# Mutating a minibinder against a DUF4288 domain-containing protein

The target is a DUF4288 domain-containing protein from Gammaproteobacteria.

Target sequence: MFWVIDTKVKVLPQSSLPQDGSTFYFGRSIVPDESRENAVARLTATLEEDFMLVEEVSRVATYDSQQWDTEADEDYETKESYEEARQTGGIVFGCFASELSMED

Starting binder: SEVLEELIEDLEKMLSSPLYSELEKAFIKALLEVIERAREEGEEDAEKIIEELEEVDKAYRGRNKQLMKYIKKKLRQ

The two are predicted to dock like this:
């Protein structure tokens, strides 16, 4: 079972994520797990290892190919992350958008 | 240039991170090679460097749009 998890994170200076002065960053990750609660916990712990503190979990849903099958950029990225997670069996961290970059 | 050195440091840090998959690290490595070559050749034309980076991005089908935005913004400052 694969979970689609949307997070708002605060990124500390030690993180490998490139930083543009924003306080908050937004990302969508795919987590292979049988449990919703375990999936969220594993994602949160792994992000914290790279100094990304989860401020909010804005969405948790199971991946369903019918839901994510449009040609929209967001759906395409989610589908590609799912395929990578399926092939590797690991968590796939999508691109994190900074709040400032979303204003551009 | 100072901007190119900063970008190299940023990308090398990403390559050491558990956040990025093998596929994303391959993309990051390809970007890094362009930037390292620009540094070695003394290229100062940001738009020329960006053009080369965009060819890499196209080959990887826009793998990390946020990283590309970040890099372009730094090169254009």
């Amino acid at each position: 079972m694969f979970w689609v998890i949307d997070t708002k994170v605060k990124v500390l200076p030690q993180s490998s994520l490139p930083q543009d002065g924003s306080t908050f960053y937004f990302g969508r990750s795919i987590v292979p797990d049988e449990s919703r609660e375990n999936a969220v916990a594993r994602l949160t712990a792994t992000l914290e290892e790279d100094f990304m503190l989860v401020e909010e979990v804005s969405r948790v849903a199971t991946y369903d190919s019918q839901q994510w099958d449009t040609e929209a950029d967001e759906d395409y990225e989610t589908k590609e992350s799912y395929e990578e997670a399926r092939q590797t069996g690991g968590i796939v961290f999508g691109c994190f958008a900074s709040e400032l970059s979303m204003e551009d | 240039s100072e901007v190119l050195e900063e970008l190299i440091e940023d990308l090398e840090k990403m390559l050491s991170s558990p956040l990025y998959s093998e596929l994303e690290k391959a993309f990051i490595k390809a970007l890094l090679e362009v930037i390292e070559r620009a540094r070695e050749e003394g290229e100062e034309d940001a738009e020329k460097i960006i053009e080369e980076l965009e060819e890499v991005d196209k080959a990887y089908r826009g793998r990390n749009k946020q990283l590309m935005k970040y890099i372009k913004k730094k090169l254009r400052q």

All structures and binding outcomes here come from computer prediction, and none has been measured.

## Step 1: P18K + Q66H

The binder's loop residue Pro18 only grazes target Phe93, while Gln66, in helix 4, lies against target Cys95, Phe96 and Ala97 and hydrogen-bonds to Ser101. Mutating both is predicted to boost binding greatly, so this design becomes the template, the best so far and the basis for further mutations.

Lys18 packs against target Thr46 and forms a salt bridge with Glu49. His66 fits against target Asp20, Ala97 and Ser98, hydrogen-bonding to Ser98 and the target's Pro18 backbone. Bridging two target loops may help, but this step cannot divide the credit.

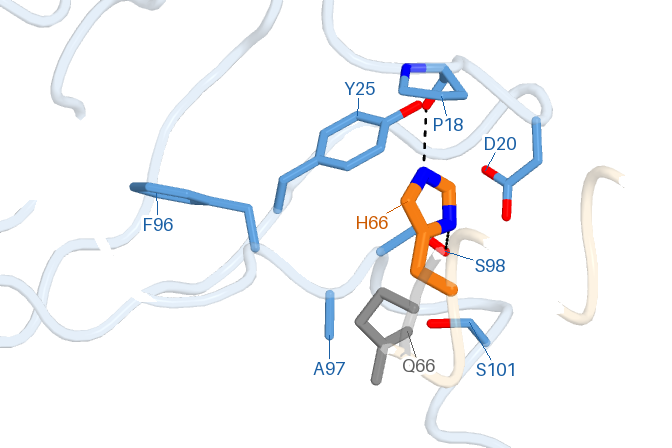
Q66H near target Pro18, Asp20, Ala97 and Ser98, with the old side chain gray, the new one orange and target residues blue. Dashes in these pictures mark polar contacts in a single prediction; only those that persist from model to model count as bonds in the text.

## Step 2: L23Y + Y70L

Binder Leu23, in helix 2, touches target Glu80, and Tyr70, in helix 4, rests on target Pro18 and Gln19. Predicted affinity is lower with the pair, so the template stays. Tyr23 still meets Glu80, while Leu70 keeps Pro18 and trades Gln19 for Asp20. Losing an aromatic ring against proline could be the cost, though either mutation may be responsible.

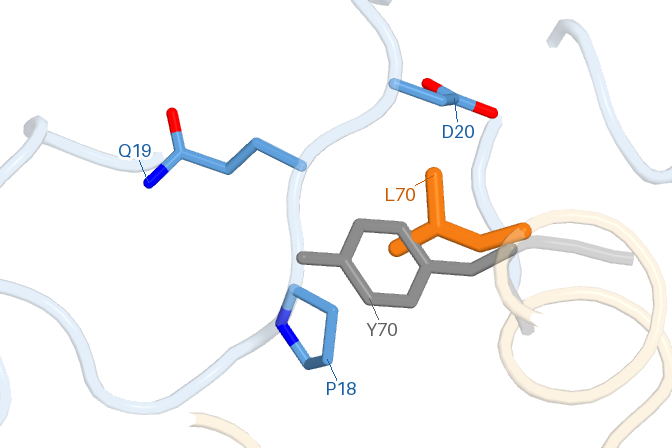
Y70L beside target Pro18, Gln19 and Asp20.

## Step 3: K18S + H66R

This step replaces binder Lys18, which pairs with target Glu49, and His66, which links target Pro18 and Ser98. It is predicted to diminish binding sharply and is discarded. The binder cannot be placed reliably, so there are no new contacts to interpret. Arginine may be too long for the histidine's site, but its effect is not isolated.

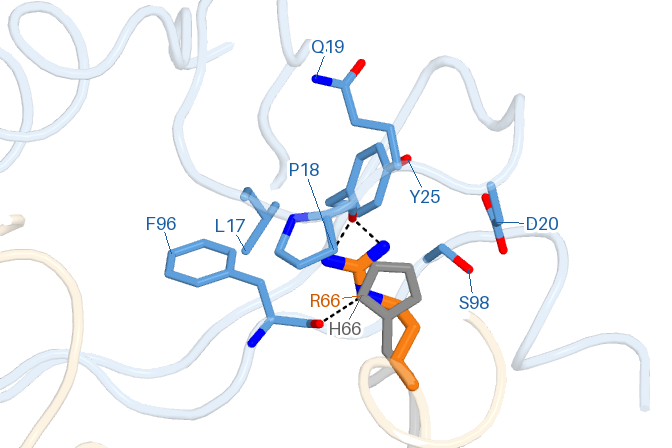
H66R with target Pro18, Asp20, Tyr25 and Ser98.

## Step 4: L19I

Leu19, in the loop after the binder's first helix, sits against target Asp50, Met52 and Phe93. With isoleucine, predicted affinity is higher, and L19I joins the template. Ile19 keeps those partners and, in this model, also reaches target Leu17 and Leu47. A side chain that branches closer to the backbone probably fits this largely hydrophobic patch better.

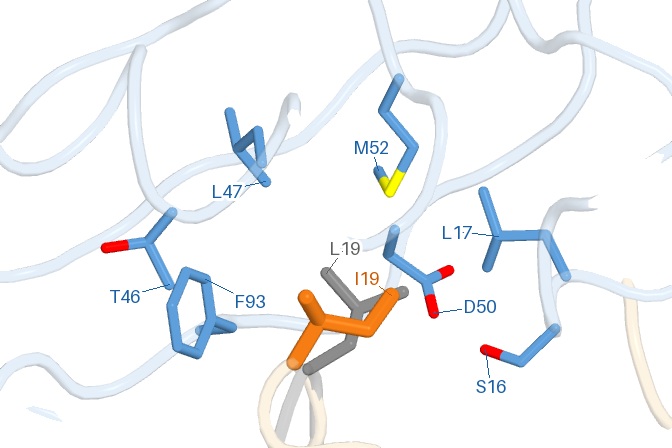
L19I among target Leu17, Leu47, Asp50, Met52 and Phe93.

## Step 5: Y70M

In this template, binder Tyr70 leans on target Pro18. Methionine here is predicted to diminish binding and is not kept. Met70 moves off the proline toward target Gln19 and Asp20, and binder Lys69 loses its hydrogen bond to the target's Ser101 backbone. A flat aromatic ring likely suits the proline better than a flexible chain does.

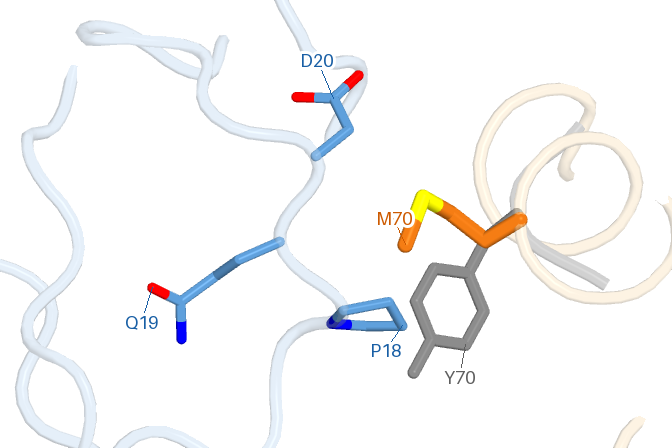
Y70M next to target Pro18, Gln19 and Asp20.

## Step 6: I19R + Y20M

Binder Ile19 covers the patch around target Met52 and Phe93, and its neighbor Tyr20 hydrogen-bonds to target Ser16 and the Leu17 backbone. The double mutant has lower predicted affinity and is dropped.

Arg19 gains a salt bridge with target Asp50 and a hydrogen bond to Ser16, but Met20 only brushes Phe93. The new salt bridge apparently cannot offset losing the tyrosine's bonds, placing a charge among hydrophobic groups, or both.

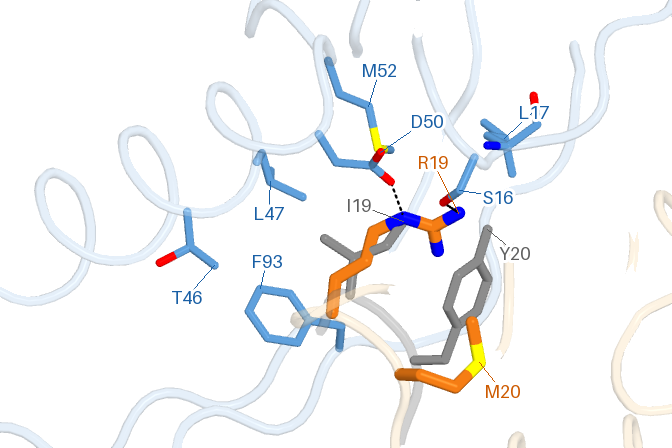
I19R + Y20M with target Ser16, Leu17, Asp50, Met52 and Phe93.

## Step 7: R61V

Arg61, in the loop before the binder's helix 4, forms a salt bridge with target Asp73 and lies against Tyr76. Valine is predicted to diminish binding substantially, so arginine stays. Val61 has no lasting contact with the target, presumably because it is too short to reach and has no charge to attract this acidic surface.

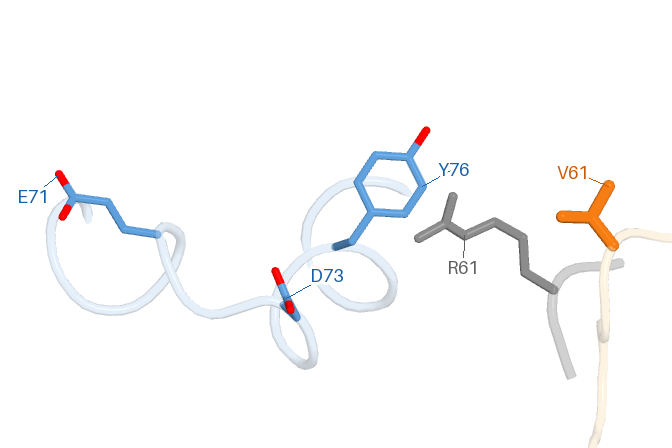
R61V near target Glu71, Asp73 and Tyr76.

## Step 8: E22Q

Binder Glu22, in helix 2, hydrogen-bonds through its backbone to target Glu84 and packs against it, bringing two negative charges close together. Glutamine is predicted to boost binding, and E22Q enters the template. Gln22 preserves both the bond and the packing, although binder Leu23 loses its own backbone bond to Glu84. The likely gain is relief of repulsion with almost no change in shape.

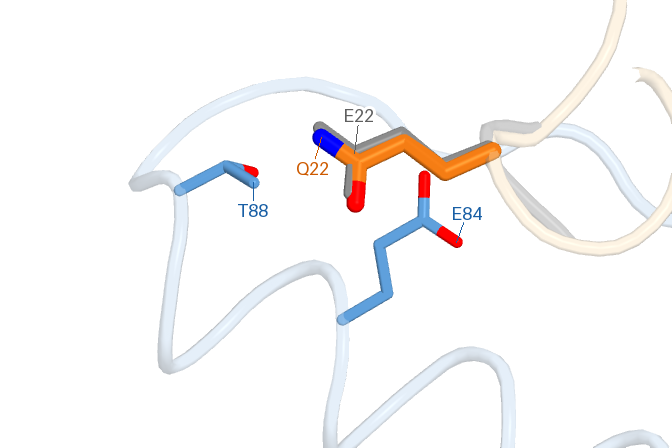
E22Q beside target Glu84 and Thr88.

## Step 9: L67F + Y70K

In the binder's helix 4, Leu67 skims target Pro18, and Tyr70 covers Pro18 and Gln19. Predicted affinity is much lower after these mutations, and neither is kept. No dependable bound arrangement emerges, so contacts cannot explain the drop. Crowding at position 67 and loss of the ring at 70 are both possible causes.

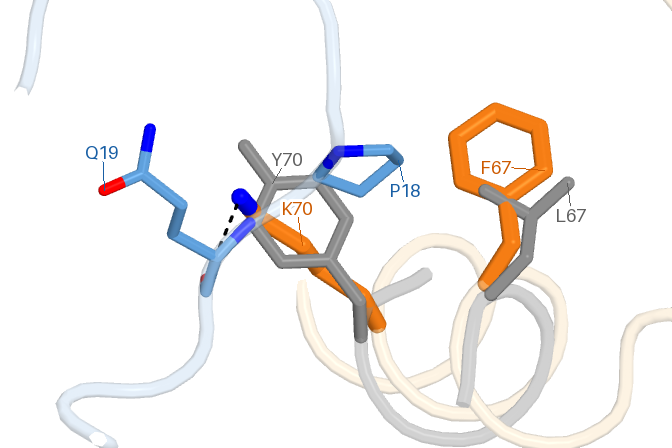
L67F + Y70K with target Pro18 and Gln19.

## Step 10: Y70P

Binder Tyr70, resting on target Pro18 and Gln19, now becomes proline. This is predicted to diminish binding severely, leaving the template unchanged. Pro70 touches only target Pro18, and binder Lys13, Met14 and Arg61 each lose a contact. Proline lacks the backbone hydrogen that a helix relies on, so it probably distorts helix 4 as well as removing the aromatic surface.

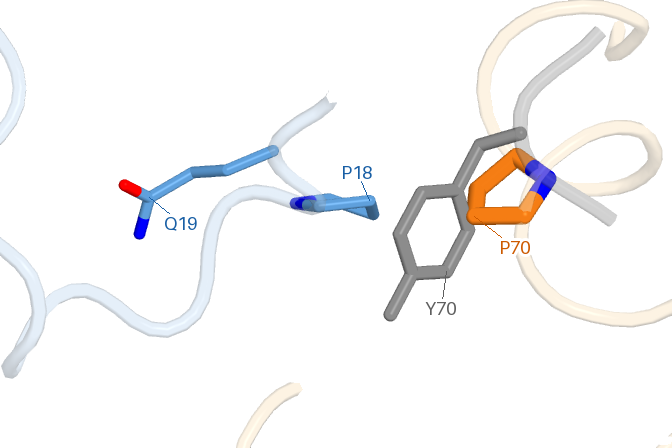
Y70P beside target Pro18 and Gln19.

## Step 11: H66Q

Binder His66 hydrogen-bonds to target Ser98 and the Pro18 backbone, and also packs against Asp20, Ala97 and Ser101. Restoring the original glutamine lowers predicted affinity, so histidine remains.

Gln66 still bonds to both loops and picks up target Tyr25, but loses the packing against Asp20, Ala97 and Ser101. This isolates a contribution from histidine and suggests that the ring's fit matters beyond its hydrogen bonds.

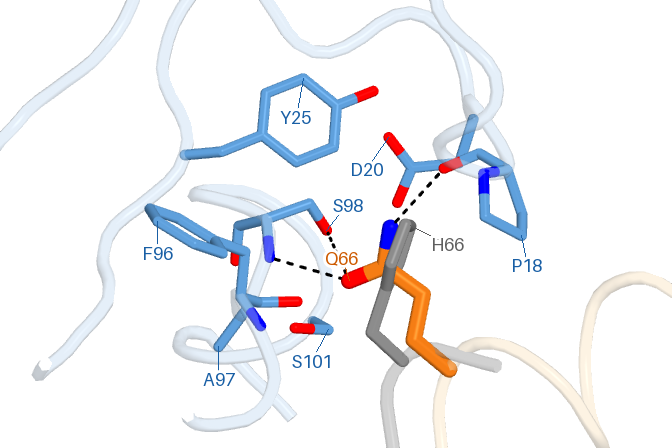
H66Q among target Pro18, Asp20, Tyr25, Ala97 and Ser98.

## Step 12: R63E

The binder's loop residue Arg63 pairs with target Glu80 and touches Cys95. With the charge reversed, predicted affinity is far lower, and the mutation is rejected. Glu63 still touches Cys95 but now sets a negative charge beside Glu80, while binder His66 loses packing against target Ala97 and Ser98. Turning attraction into repulsion is the likeliest cause.

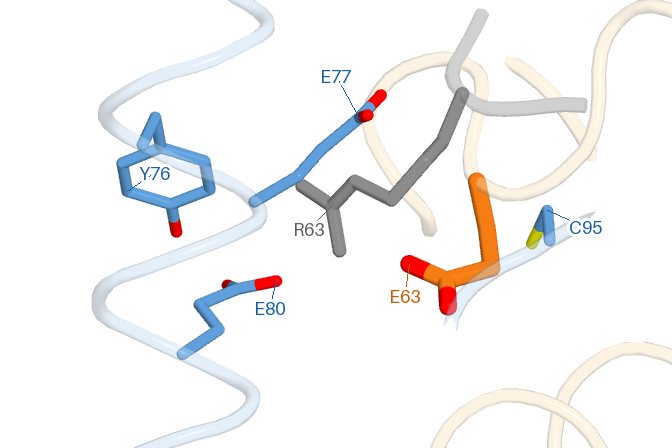
R63E near target Tyr76, Glu77, Glu80 and Cys95.

## Step 13: E24Y + H66T

Binder Glu24, in helix 2, contacts target Cys95, while His66 spans target Pro18 and Ser98. Together the mutations are predicted to diminish binding greatly, and the template stands. Tyr24 touches target Gly94 and Cys95. Thr66 bonds to target Ser101 and the Ser98 backbone but no longer reaches Pro18 or Asp20. That broken bridge is a plausible cause, though Tyr24 may contribute.

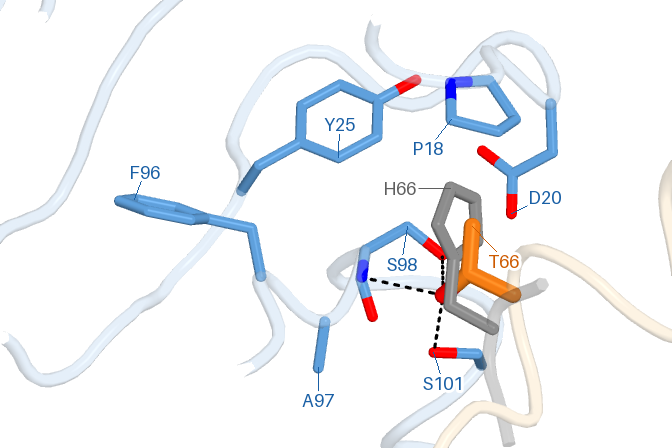
H66T with target Pro18, Asp20, Ser98 and Ser101.

## Step 14: S17D + Y70G

The binder's loop residue Ser17 hydrogen-bonds to target Asp50, and Tyr70 lies over target Pro18 and Gln19. Predicted affinity is much lower for this pair, which is set aside. The binder's position is too uncertain for contacts to be read. On chemical grounds, Asp17 could repel Asp50, while glycine removes the ring and may loosen helix 4.

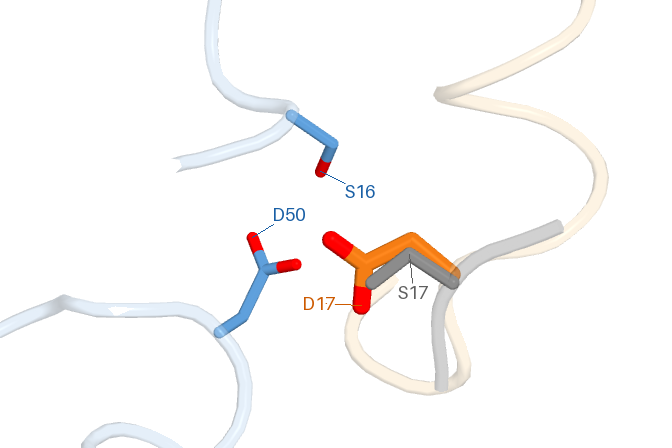
S17D, laid onto the template's pose, near target Ser16 and Asp50.

## Step 15: L67D

Binder Leu67 makes only glancing contact with target Pro18. Aspartate is predicted to diminish binding strongly, so leucine is retained. Asp67 makes the same marginal contact, which does not explain the result. Farther away, binder Met14 and Tyr20 lose interactions with target Ser16. Leucine may support the binder's own packing in a way that a charged group cannot.

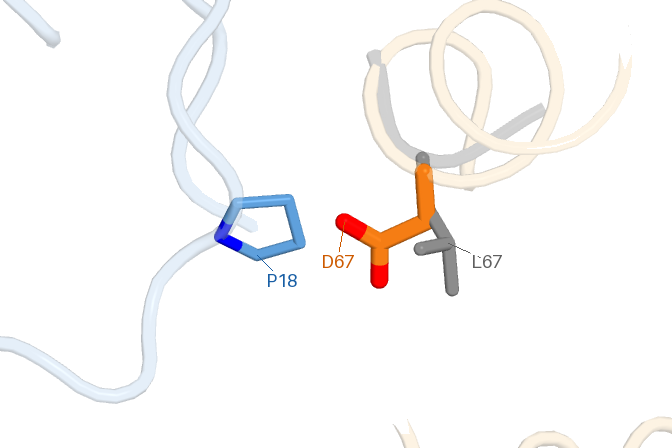
L67D beside target Pro18.

## Step 16: E2K

Glu2, at the start of the binder's helix 1, has no persistent contact with the target. Predicted affinity is essentially unchanged with lysine, and the template keeps glutamate. Lys2 finds no partner either, suggesting that positive charge does little unless it is placed near the target's acidic groups.

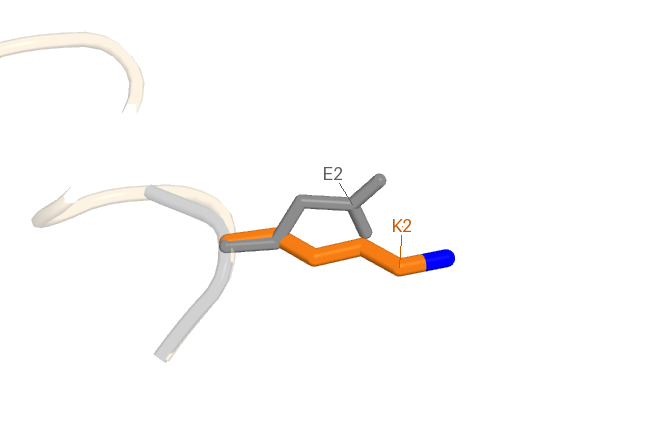
E2K, with no target residue close enough to draw.

## Step 17: K18I

Binder Lys18 forms a salt bridge with target Glu49. Swapping in isoleucine leaves predicted affinity about the same, so lysine stays. Ile18 packs against target Thr46 and Glu49, which may make up for the lost charge pair. The salt bridge therefore looks replaceable.

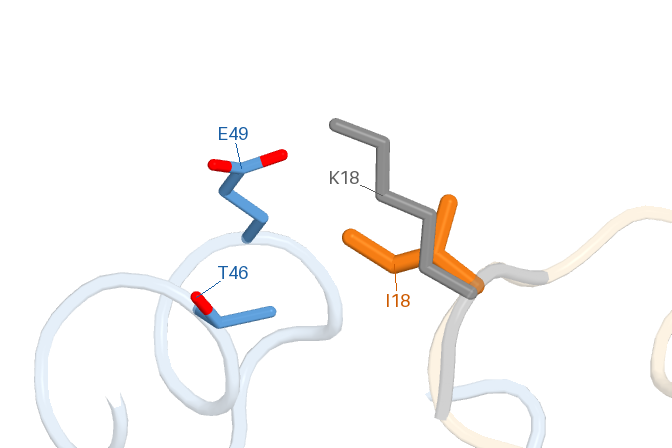
K18I next to target Thr46 and Glu49.

## Step 18: I19L

In the current template, binder Ile19 contacts target Asp50, Met52 and Phe93. Returning to leucine is predicted to diminish binding, in agreement with step 4, and isoleucine is kept. Leu19 touches the same residues, so the contacts alone do not explain the difference. Finer details of shape or loop conformation may be responsible.

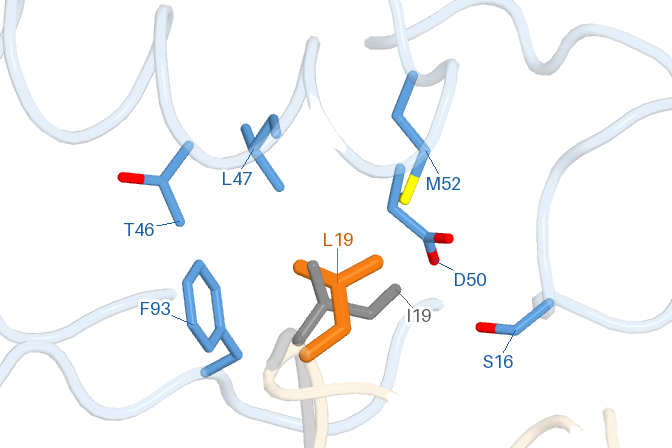
I19L among target Leu47, Asp50, Met52 and Phe93.

## Step 19: M14F

Met14, in the binder's helix 1, nestles against target Ser16 and Pro18. Phenylalanine gives lower predicted affinity and is not adopted. Phe14 keeps both partners, but its surroundings shift: binder Ser17 and Ile19 gain contacts, while Lys13 and Tyr20 lose hydrogen bonds to the same target loop. The rigid, bulkier ring may disturb that network.

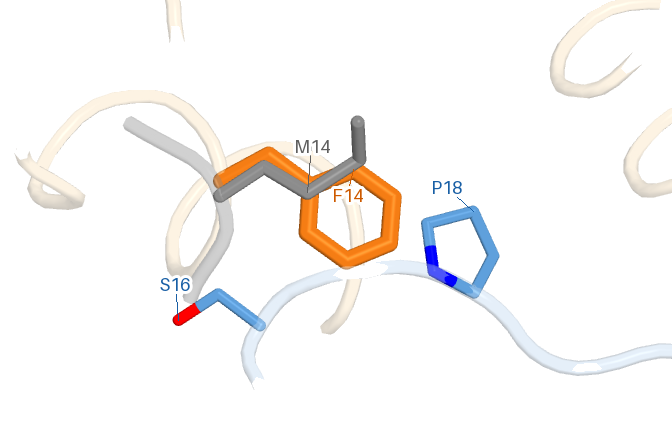
M14F beside target Ser16 and Pro18.

## The design with P18K + L19I + E22Q + Q66H

The best design overall is the template from step 8. Its predicted affinity is far higher than the starting binder's, and its interface is modelled with confidence.

Final binder: SEVLEELIEDLEKMLSSKIYSQLEKAFIKALLEVIERAREEGEEDAEKIIEELEEVDKAYRGRNKHLMKYIKKKLRQ

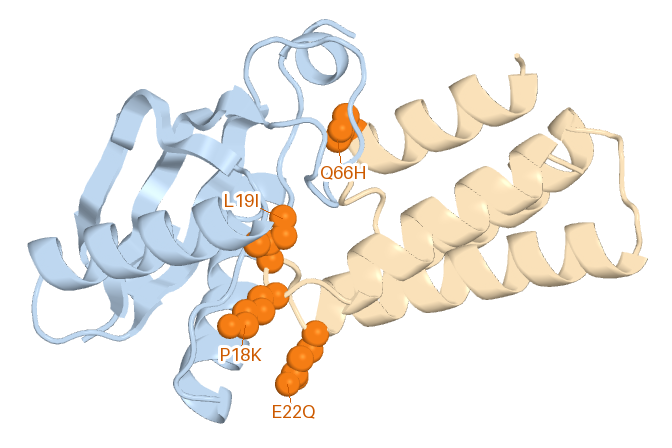
The final complex, with the target pale blue, the binder pale orange and side chains that differ from the start as orange spheres.

## What this target wants from a binder

The predictions favor a close fit around the target loop from Gln14 to Asp20. Binder Lys13 and Tyr20 supply hydrogen bonds there, while flexible Met14 and aromatic Tyr70 cover target Pro18. Histidine is preferred at binder position 66, where it links that loop to the one holding target Ser98. At binder position 19, isoleucine beats leucine against target Met52 and Phe93.

Along the target's acidic surface, the models favor well-placed charge: arginine at binder positions 61 and 63, near target Tyr76 and Glu80, and neutral glutamine at 22, beside target Glu84. Binder position 18 accepts lysine or isoleucine, and position 2 tolerates either charge.

The predictions argue against putting acidic side chains beside target glutamates, replacing binder Arg61 with a short hydrophobic residue, enlarging Met14 or giving up Tyr70, especially for proline. They also favor keeping leucine at binder position 67, even though it hardly meets the target.